Nanobody variants against a C40 family peptidase

The target was a C40 family peptidase from a Candidatus Fermentithermobacillaceae bacterium, possibly a single domain of the full protein.

Target sequence: MKYEDFVGIPFRFGGRDKSGIDCLGLVCAYQRHRGFYIPDRDGLPMERDRQPDYMERAIKTLSKYCVQVEEVEPGDIILMRLPGGYTHIGVMVDESNMLHVLKNRPSGVEPVLKYGRRVVAVFRPITPLRHRNRLA

Starting nanobody (VHH): QVKLQESGGGLVQPGESLTLSCAVSVRPEKVFLGGWYRQAPGKQREMVASISADGDKMYLDSVKGRFTVSRDNTKNTVKLQMNSLKPEDTAIYYCNALADEDRRFEQYWGQGTQVTVSS

Predicted starting complex, target first:
């Protein structure tokens, strides 16, 4: 399966499939395609109006299943802070481009340099999946 | 501004130990991920160890079992205990913190401290 199979998926807050997906759902699905596990929930409530919590929650999750790295490689997760205080993540599909999904448009690929100063950290997955094709 | 200051580097013999310490200028709850990186001459800087605010630890495979990262929130420091040092551990060691200062979530770096293990 190639990264192109993850392009064009509509955005849906809390979404986890091809009918609608959010940024975490997309990254987690792509990592499963690559053979790596990232949990797509942390057991805490997901409410749109609780924006200040999500950066810390993202860092806690990513630091358990990834190593923080300084230089990007394909497959790396890009943690970002977007205007309005939004926590956002994408995944590198090559040396320059990331796959991600934003509110109000389908998933797609953009140069990560477009988001340069908004990048908070880069995380490299290190936790292999134990079960392929497992259904939730 | 977040400031990081390393100490504890030096010259040692193989098999000896060193403790690196990093003083961090923001409150401990604002440091989401603390850690240590190293850069040997002619090589890229690499992560050696990290510790999250919840105490979760991560290590480079080549140092696992020999190095221990810890946080002392009372003294607002991040420490690296380096045991069984080898010549290949020779590098400049940098403290790093992924922290929130005024709702700016950024990485901060120290100036580095030299560790030399004689061959």
């Amino acid at each position: 399966m190639k990264y192109e199979d993850f392009v064009g998926i509509p955005f849906r807050f809390g979404g986890r499939d091809k009918s609608g997906i959010d940024c975490l759902g997309l990254v987690c699905a792509y990592q499963r395609h690559r053979g790596f596990y990232i949990p797509d929930r942390d057991g805490l409530p997901m409410e749109r109006d609780r924006q200040p919590d999500y950066m810390e929650r993202a860092i806690k999750t990513l630091s358990k299943y990834c190593v923080q790295v300084e230089e990007v490689e394909p497959g790396d997760i890009i943690l970002m802070r977007l205007p309005g205080g939004y926590t956002h993540i994408g995944v590198m599909v090559d040396e320059s481009n990331m796959l991600h999904v934003l509110k109000n448009r389908p998933s797609g690929v953009e140069p990560v340099l477009k988001y340069g100063r908004r990048v908070v950290a880069v995380f490299r997955p290190i936790t292999p999946l134990r079960h392929r094709n497992r259904l939730a | 501004q977040v400031k990081l200051q390393e100490s504890g580097g030096g010259l040692v013999q193989p098999g000896e130990s060193l403790t690196l310490s990093c003083a961090v200028s923001v409150r401990p709850e604002k440091v989401f991920l603390g850690g240590w990186y190293r850069q040997a001459p002619g090589k890229q800087r690499e992560m050696v160890a990290s510790i999250s605010a919840d105490g979760d630890k991560m290590y480079l495979d080549s140092v696992k079992g020999r190095f221990t990262v810890s946080r002392d929130n009372t003294k607002n420091t991040v420490k690296l205990q380096m045991n069984s040092l080898k010549p290949e551990d020779t590098a400049i060691y940098y403290c790093n913190a992924l922290a929130d200062e005024d709702r700016r979530f950024e990485q901060y770096w120290g100036q580095g401290t030299q560790v030399t293990v004689s061959s």

The site spanned a helical stretch of the target from Met55 to Lys64, strand residues including Val67, Gln68, Arg81, Val120 and Phe123, and the loop residues Glu70 and Ile126. Numbering is sequential along each chain, without an antibody scheme. All structures were computed rather than measured, so every effect on binding is a prediction.

In the starting design, CDR1 residue Phe32 lay against target Glu56 and Ile59, and Leu33 against target Ser63, Gln68 and Phe123. From CDR2, Asp54 formed a salt bridge with target Lys60. CDR3 supplied nonpolar contacts through Leu98 and Phe105 and hydrogen bonds through Gln107, while framework Arg45 paired with target Glu70. Each variant was made from, and compared with, the best design so far, called the incumbent.

1. Arg103→His, Phe105→Trp and Gln107→Phe together ranked about level with the starting design. The nanobody, however, took up a different pose. Binder Phe105 had rested on target Met55, Arg81 and Val120, whereas Trp105 met another nonpolar patch that included target Ile78, Met92, Val112 and Val119. Binder Phe107 lay along target Val69 through Val72, without the glutamine's hydrogen bonds to target Gln68 and the Val120 backbone. New packing may have offset those losses. The starting design remained the incumbent.

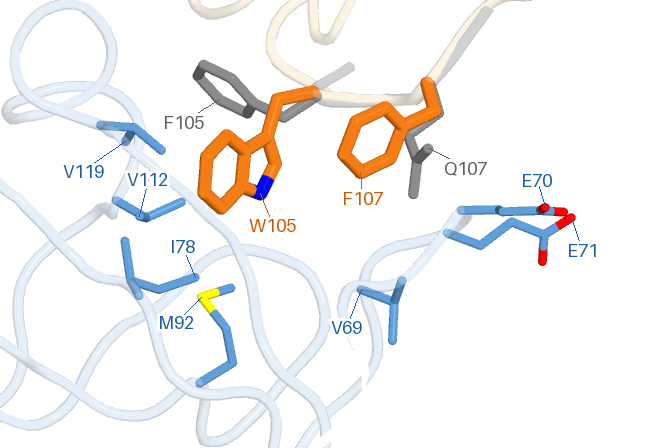
Phe105→Trp and Gln107→Phe near target Glu70, Ile78, Met92 and Val112, with the old binder laid onto the new pose (old side chains gray, new ones orange, target residues blue). These views use one predicted model apiece and draw its polar contacts as dashes; some don't hold up in repeat predictions, and the text doesn't count them.

2. The predicted effect of Ser52→Ala, Asp56→Asn and Phe105→Leu was negative, and the variant could not be placed reliably. The edits removed a hydroxyl near target Ser63, a negative charge beside target Lys64 and the ring that covered target Met55, Arg81 and Val120. Any of these losses could have contributed.

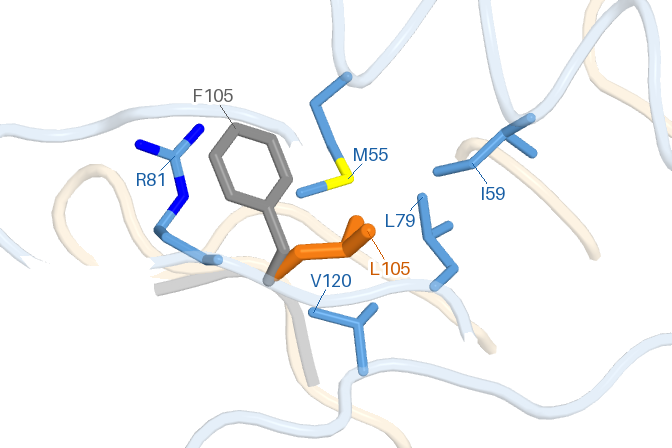
Phe105→Leu laid onto the earlier pose, among target Met55, Ile59, Leu79, Arg81 and Val120.

3. With Leu33→Gln, Arg103→Gly and Gln107→Asn, the design ranked worse. No dependable pose emerged. Binder Leu33 had offered nonpolar surface to target Phe123, which a flexible, polar glutamine may have replaced poorly. That effect could not be separated from shortening the hydrogen-bonding side chain at binder position 107 or loosening CDR3 with glycine.

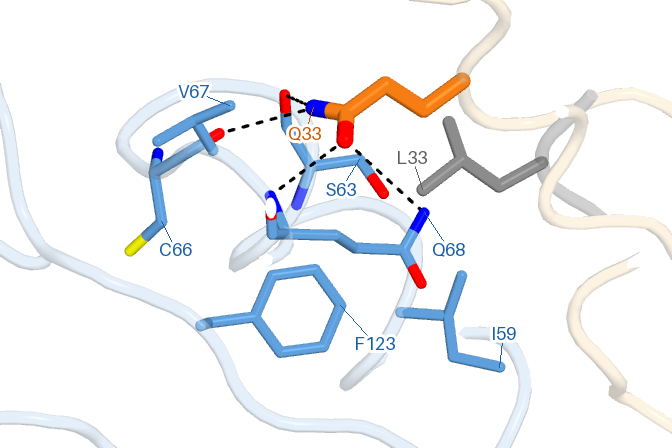
Leu33→Gln with target Ile59, Ser63, Gln68 and Phe123.

4. Phe32→Tyr, made alone, ranked better and became the incumbent. Tyrosine kept the ring against target Glu56 and Ile59, and binder Met58 picked up contact with target Lys64. A ring bearing a hydroxyl plausibly suited a helix surface that was partly charged and partly nonpolar. No new hydrogen bond appeared, though, so the contacts explained the gain only in part.

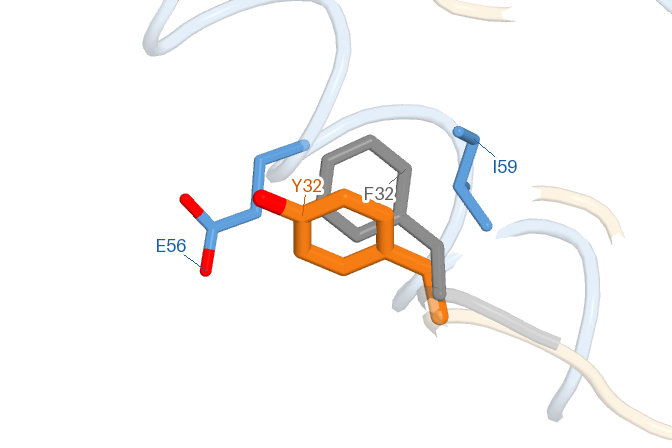
Phe32→Tyr beside target Glu56 and Ile59.

5. Tyr32→Glu, Leu33→Glu and Asp56→Tyr had a strongly negative predicted effect, leaving the binding mode uncertain. In the incumbent's pose, one new carboxylate would have faced target Glu56 and Ile59, and the other target Phe123. Charge repulsion and the cost of burying charge were likely penalties. Binder Asp56 had only grazed target Lys64 in this incumbent.

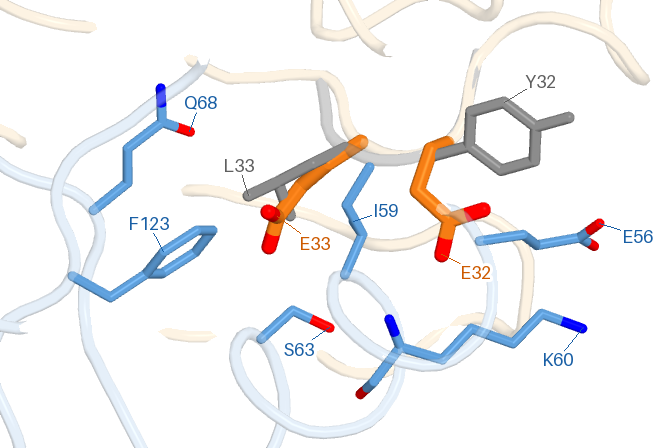
Leu33→Glu and Tyr32→Glu superposed on the earlier pose, with target Glu56, Ile59, Ser63 and Phe123.

6. The variant carrying Ser52→Lys, Asp56→Asn and Asn96→Glu ranked far worse and had no well-defined pose. The original residues had made only glancing contact with target Ser63, Lys64 and Gln68, respectively. Adding a lysine and removing an acid near target Lys60 and Lys64 may have been electrostatically unfavorable, and the longer binder Glu96 may have crowded target Gln68.

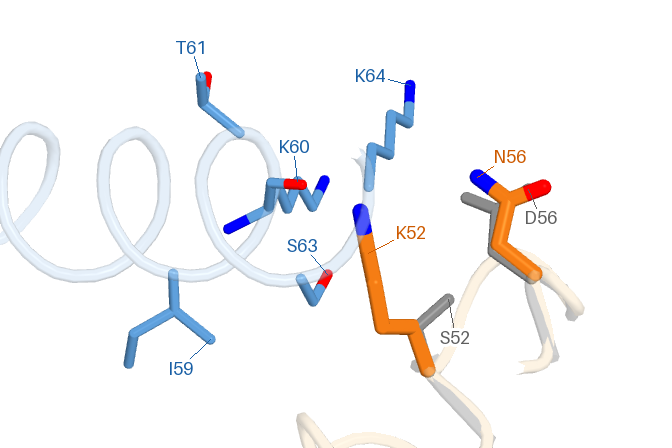
Ser52→Lys and Asp56→Asn laid onto the earlier pose, near target Lys60, Ser63 and Lys64.

7. For Tyr32→Arg, Leu98→Ile and Arg104→Lys, the predicted effect was large and negative. The complex could not be modelled with confidence. Binder Tyr32 and Leu98 had both leaned on target Ile59, so losing the ring and moving the aliphatic branch may have spoiled the fit around that residue. Binder Arg104 had scarcely reached target Arg81.

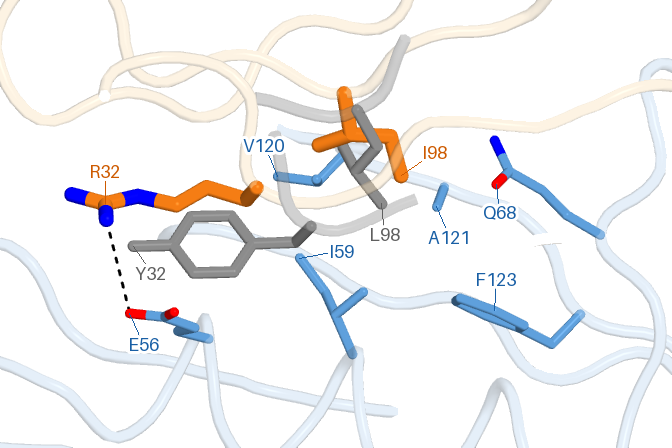
Leu98→Ile and Tyr32→Arg with target Glu56, Ile59, Val120 and Phe123.

8. The single edit Glu101→Arg ranked far worse, with no trustworthy placement on the target. Binder Glu101 had made no consistent target contact, so the contacts did not explain the result. The charge reversal might have changed the shape of CDR3, which already carried Arg103 and Arg104.

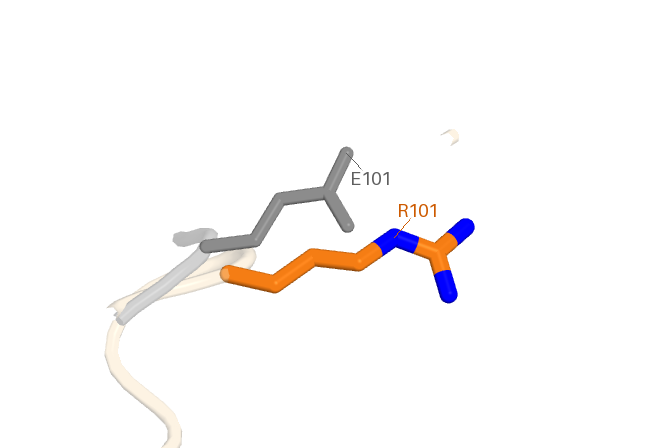
Glu101→Arg laid onto the earlier pose, with no target residue near enough to draw.

9. Leu33→Ile, Ser52→Asn and Arg103→Gly had a positive predicted effect, and all three joined Tyr32 in the incumbent. Binder Ile33 kept target Ser63 and Phe123 as partners and traded Gln68 for Ile59, which binder Phe105 now also reached. Binder Asn52 rested against target Ser63 and hydrogen-bonded to it, where serine had only brushed it. Glycine gave up the arginine's contact with target Pro52 and a backbone hydrogen bond with target Arg81, both present in the previous incumbent, and binder Met58 left target Lys64. Closer engagement of the helix probably outweighed these losses, though no edit was isolated.

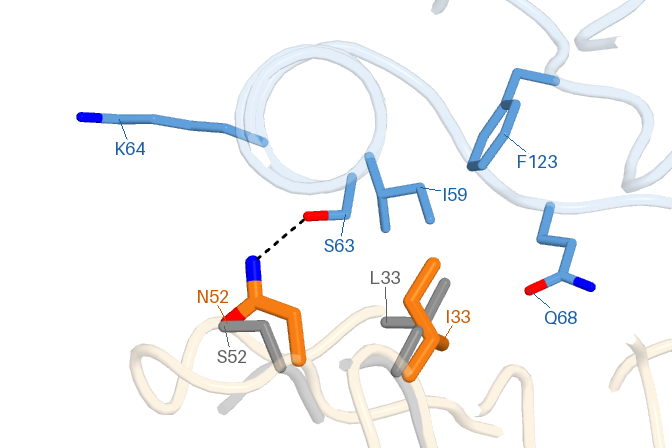
Leu33→Ile and Ser52→Asn among target Ile59, Ser63, Lys64, Gln68 and Phe123.

10. Combining Asp56→Val, Met58→Leu and Arg104→Glu gave a variant that ranked far worse. Its pose was unresolved. Leucine was a conservative replacement for a methionine lying on target Val67 and Ile126, while the other edits changed charges at the fringe, near target Lys64 and Arg81. The old contacts did not identify a cause.

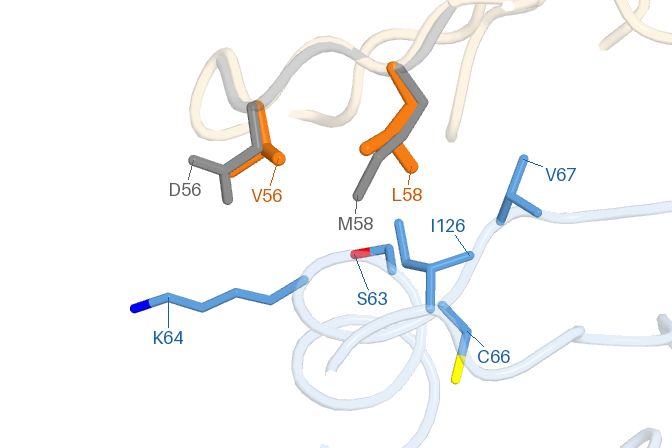
Met58→Leu and Asp56→Val superposed on the earlier pose, by target Lys64, Val67 and Ile126.

11. On its own, Leu98→Phe had a strongly negative predicted effect. The ring kept the leucine's contact with target Ile59 and extended to Gln68, Val120 and Ala121. But the pose shifted: binder Gln107 lost its hydrogen bonds to target Gln68 and the Val120 backbone, and binder Ile33 came away from target Ile59. The extra bulk apparently gained contact at its neighbors' expense.

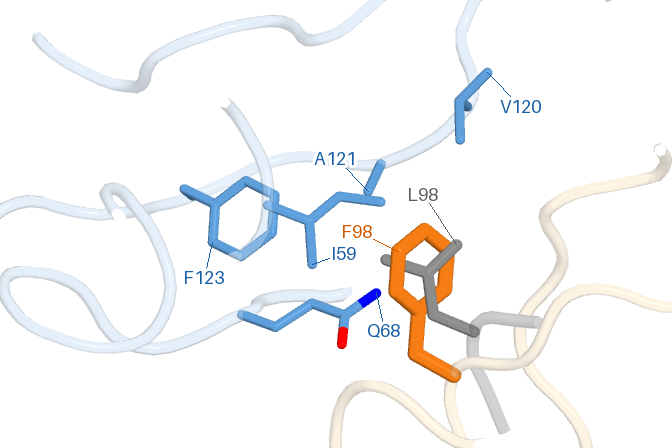
Leu98→Phe with target Ile59, Gln68, Val120, Ala121 and Phe123.

12. Ile33→Asn, Ala53→Ser and Met58→Leu ranked better and were carried forward. Binder Asn33 stayed against target Ser63 and exchanged nonpolar contacts with target Ile59 and Phe123 for a hydrogen bond to Gln68. Binder Ser53 lightly touched target Lys60, and binder Leu58 preserved contact with target Val67 and Ile126. Elsewhere, binder Tyr37 and Asn52 gained hydrogen bonds to the target backbone at Gln68 and Lys60, respectively. Binder Asp54 settled against target Lys60, while Asn52 lost its packing against target Ser63. The richer polar network may explain the gain, which belonged to the edits as a group.

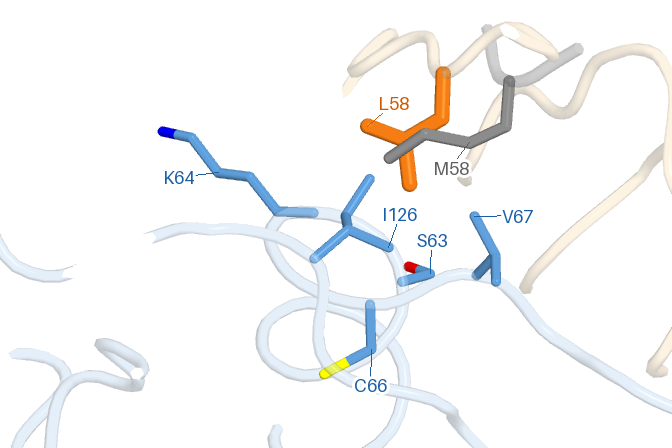
Met58→Leu near target Lys64, Val67 and Ile126.

13. After Asn96→Gln, the design ranked far worse. Both amides hydrogen-bonded to target Gln68, but the pose moved with the longer one. Binder Asn33 drew toward target Gln68 and left Ser63, binder Tyr32 lost target Glu56, and binder Tyr37 swapped its backbone hydrogen bond for contact with target Glu70. One added methylene seemed enough to push the surrounding network out of register.

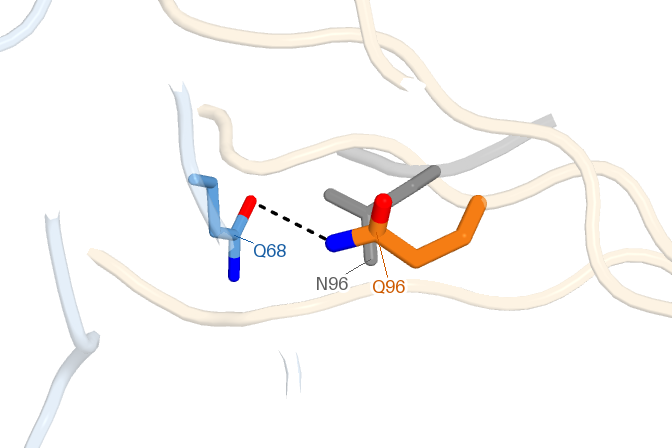
Asn96→Gln beside target Gln68.

14. The predicted effect of Ala99→Leu, Asp100→Tyr and Gln107→Asn was strongly negative, and no convincing pose was found. Binder Ala99 and Asp100 had lacked persistent target contacts, so larger residues there may have acted through CDR3 conformation. Shortening binder Gln107 could also have strained its bonds to target Gln68 and Val120, but the cause remained open.

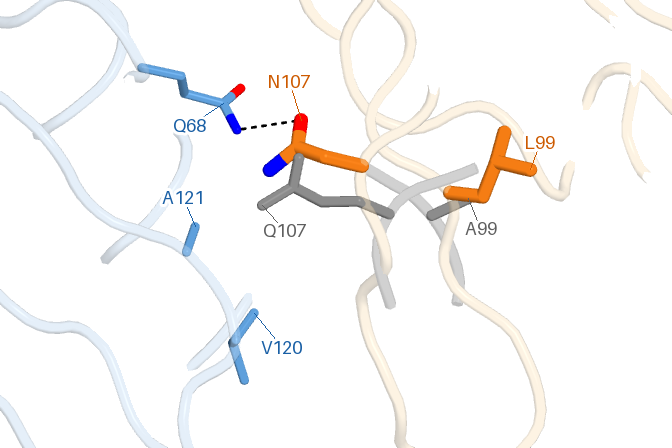
Gln107→Asn and Ala99→Leu with target Gln68, Val120 and Ala121.

15. Asp56→Gly, Leu58→Ala and Gln107→Asn were roughly neutral in predicted effect, and the incumbent stayed. In a shifted pose, binder Asn107 still hydrogen-bonded to target Gln68 and the Val120 backbone, so the shorter amide could serve here. Binder Gly56 and Ala58 only skimmed the target around Val67. Binder Tyr32 moved off target Glu56 toward Lys60 and Ser63, and binder Asn33 left target Ser63 and switched its hydrogen bond to the Gln68 backbone. The rearrangement may have compensated for reduced CDR2 packing.

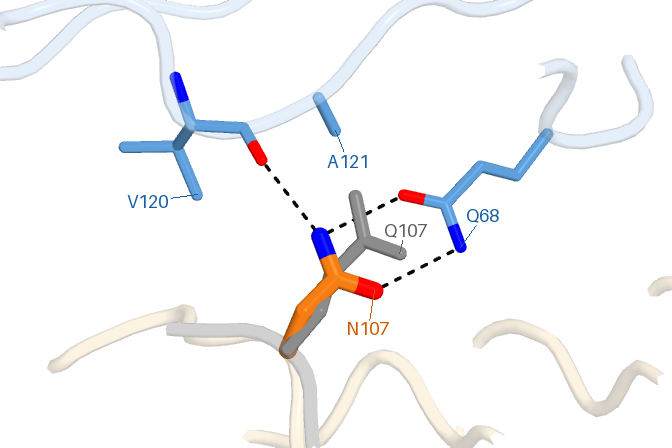
Gln107→Asn near target Gln68, Val120 and Ala121.

Variant 12 was the best design overall. It ranked far better than the start, with a confidently predicted interface, and its net edits were Phe32→Tyr, Leu33→Asn, Ser52→Asn, Ala53→Ser, Met58→Leu and Arg103→Gly.

Final sequence: QVKLQESGGGLVQPGESLTLSCAVSVRPEKVYNGGWYRQAPGKQREMVASINSDGDKLYLDSVKGRFTVSRDNTKNTVKLQMNSLKPEDTAIYYCNALADEDGRFEQYWGQGTQVTVSS

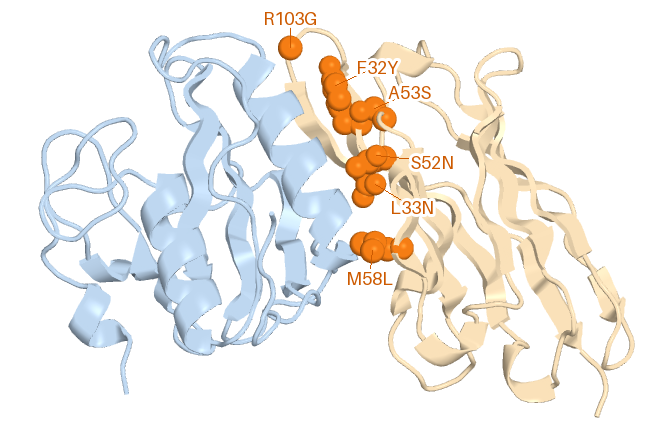
The final complex, with the target pale blue, the binder pale orange and side chains that differ from the start as orange spheres.

The predictions favored a binder that surrounded target Ile59 with aromatic and aliphatic side chains: Tyr32, Leu98 and Phe105, the last also covering target Met55, Arg81 and Val120. Target Gln68 was best met by hydrogen-bonding partners, namely short amides at binder positions 33 and 96, an amide at 107 and framework Tyr37. Along the helix, binder Asn52 bonded to target Ser63 and the Lys60 backbone, while binder Asp54 and Asp56 faced target Lys60 and Lys64. Nonpolar binder Met47 and Leu58 covered target Val67, and binder Arg45 and Trp109 met target Glu70, although the framework residues and Asp54 were never varied.

The predictions most clearly disfavored phenylalanine's bulk at binder position 98, a longer amide at 96 and charge reversal at 101, each tested alone. Charged residues at 32, 33 and 52 also looked worth avoiding, on the weaker evidence of combined edits. Overall, the models favored side chains sized to preserve their neighbors' hydrogen bonds over those that simply touched more of the target.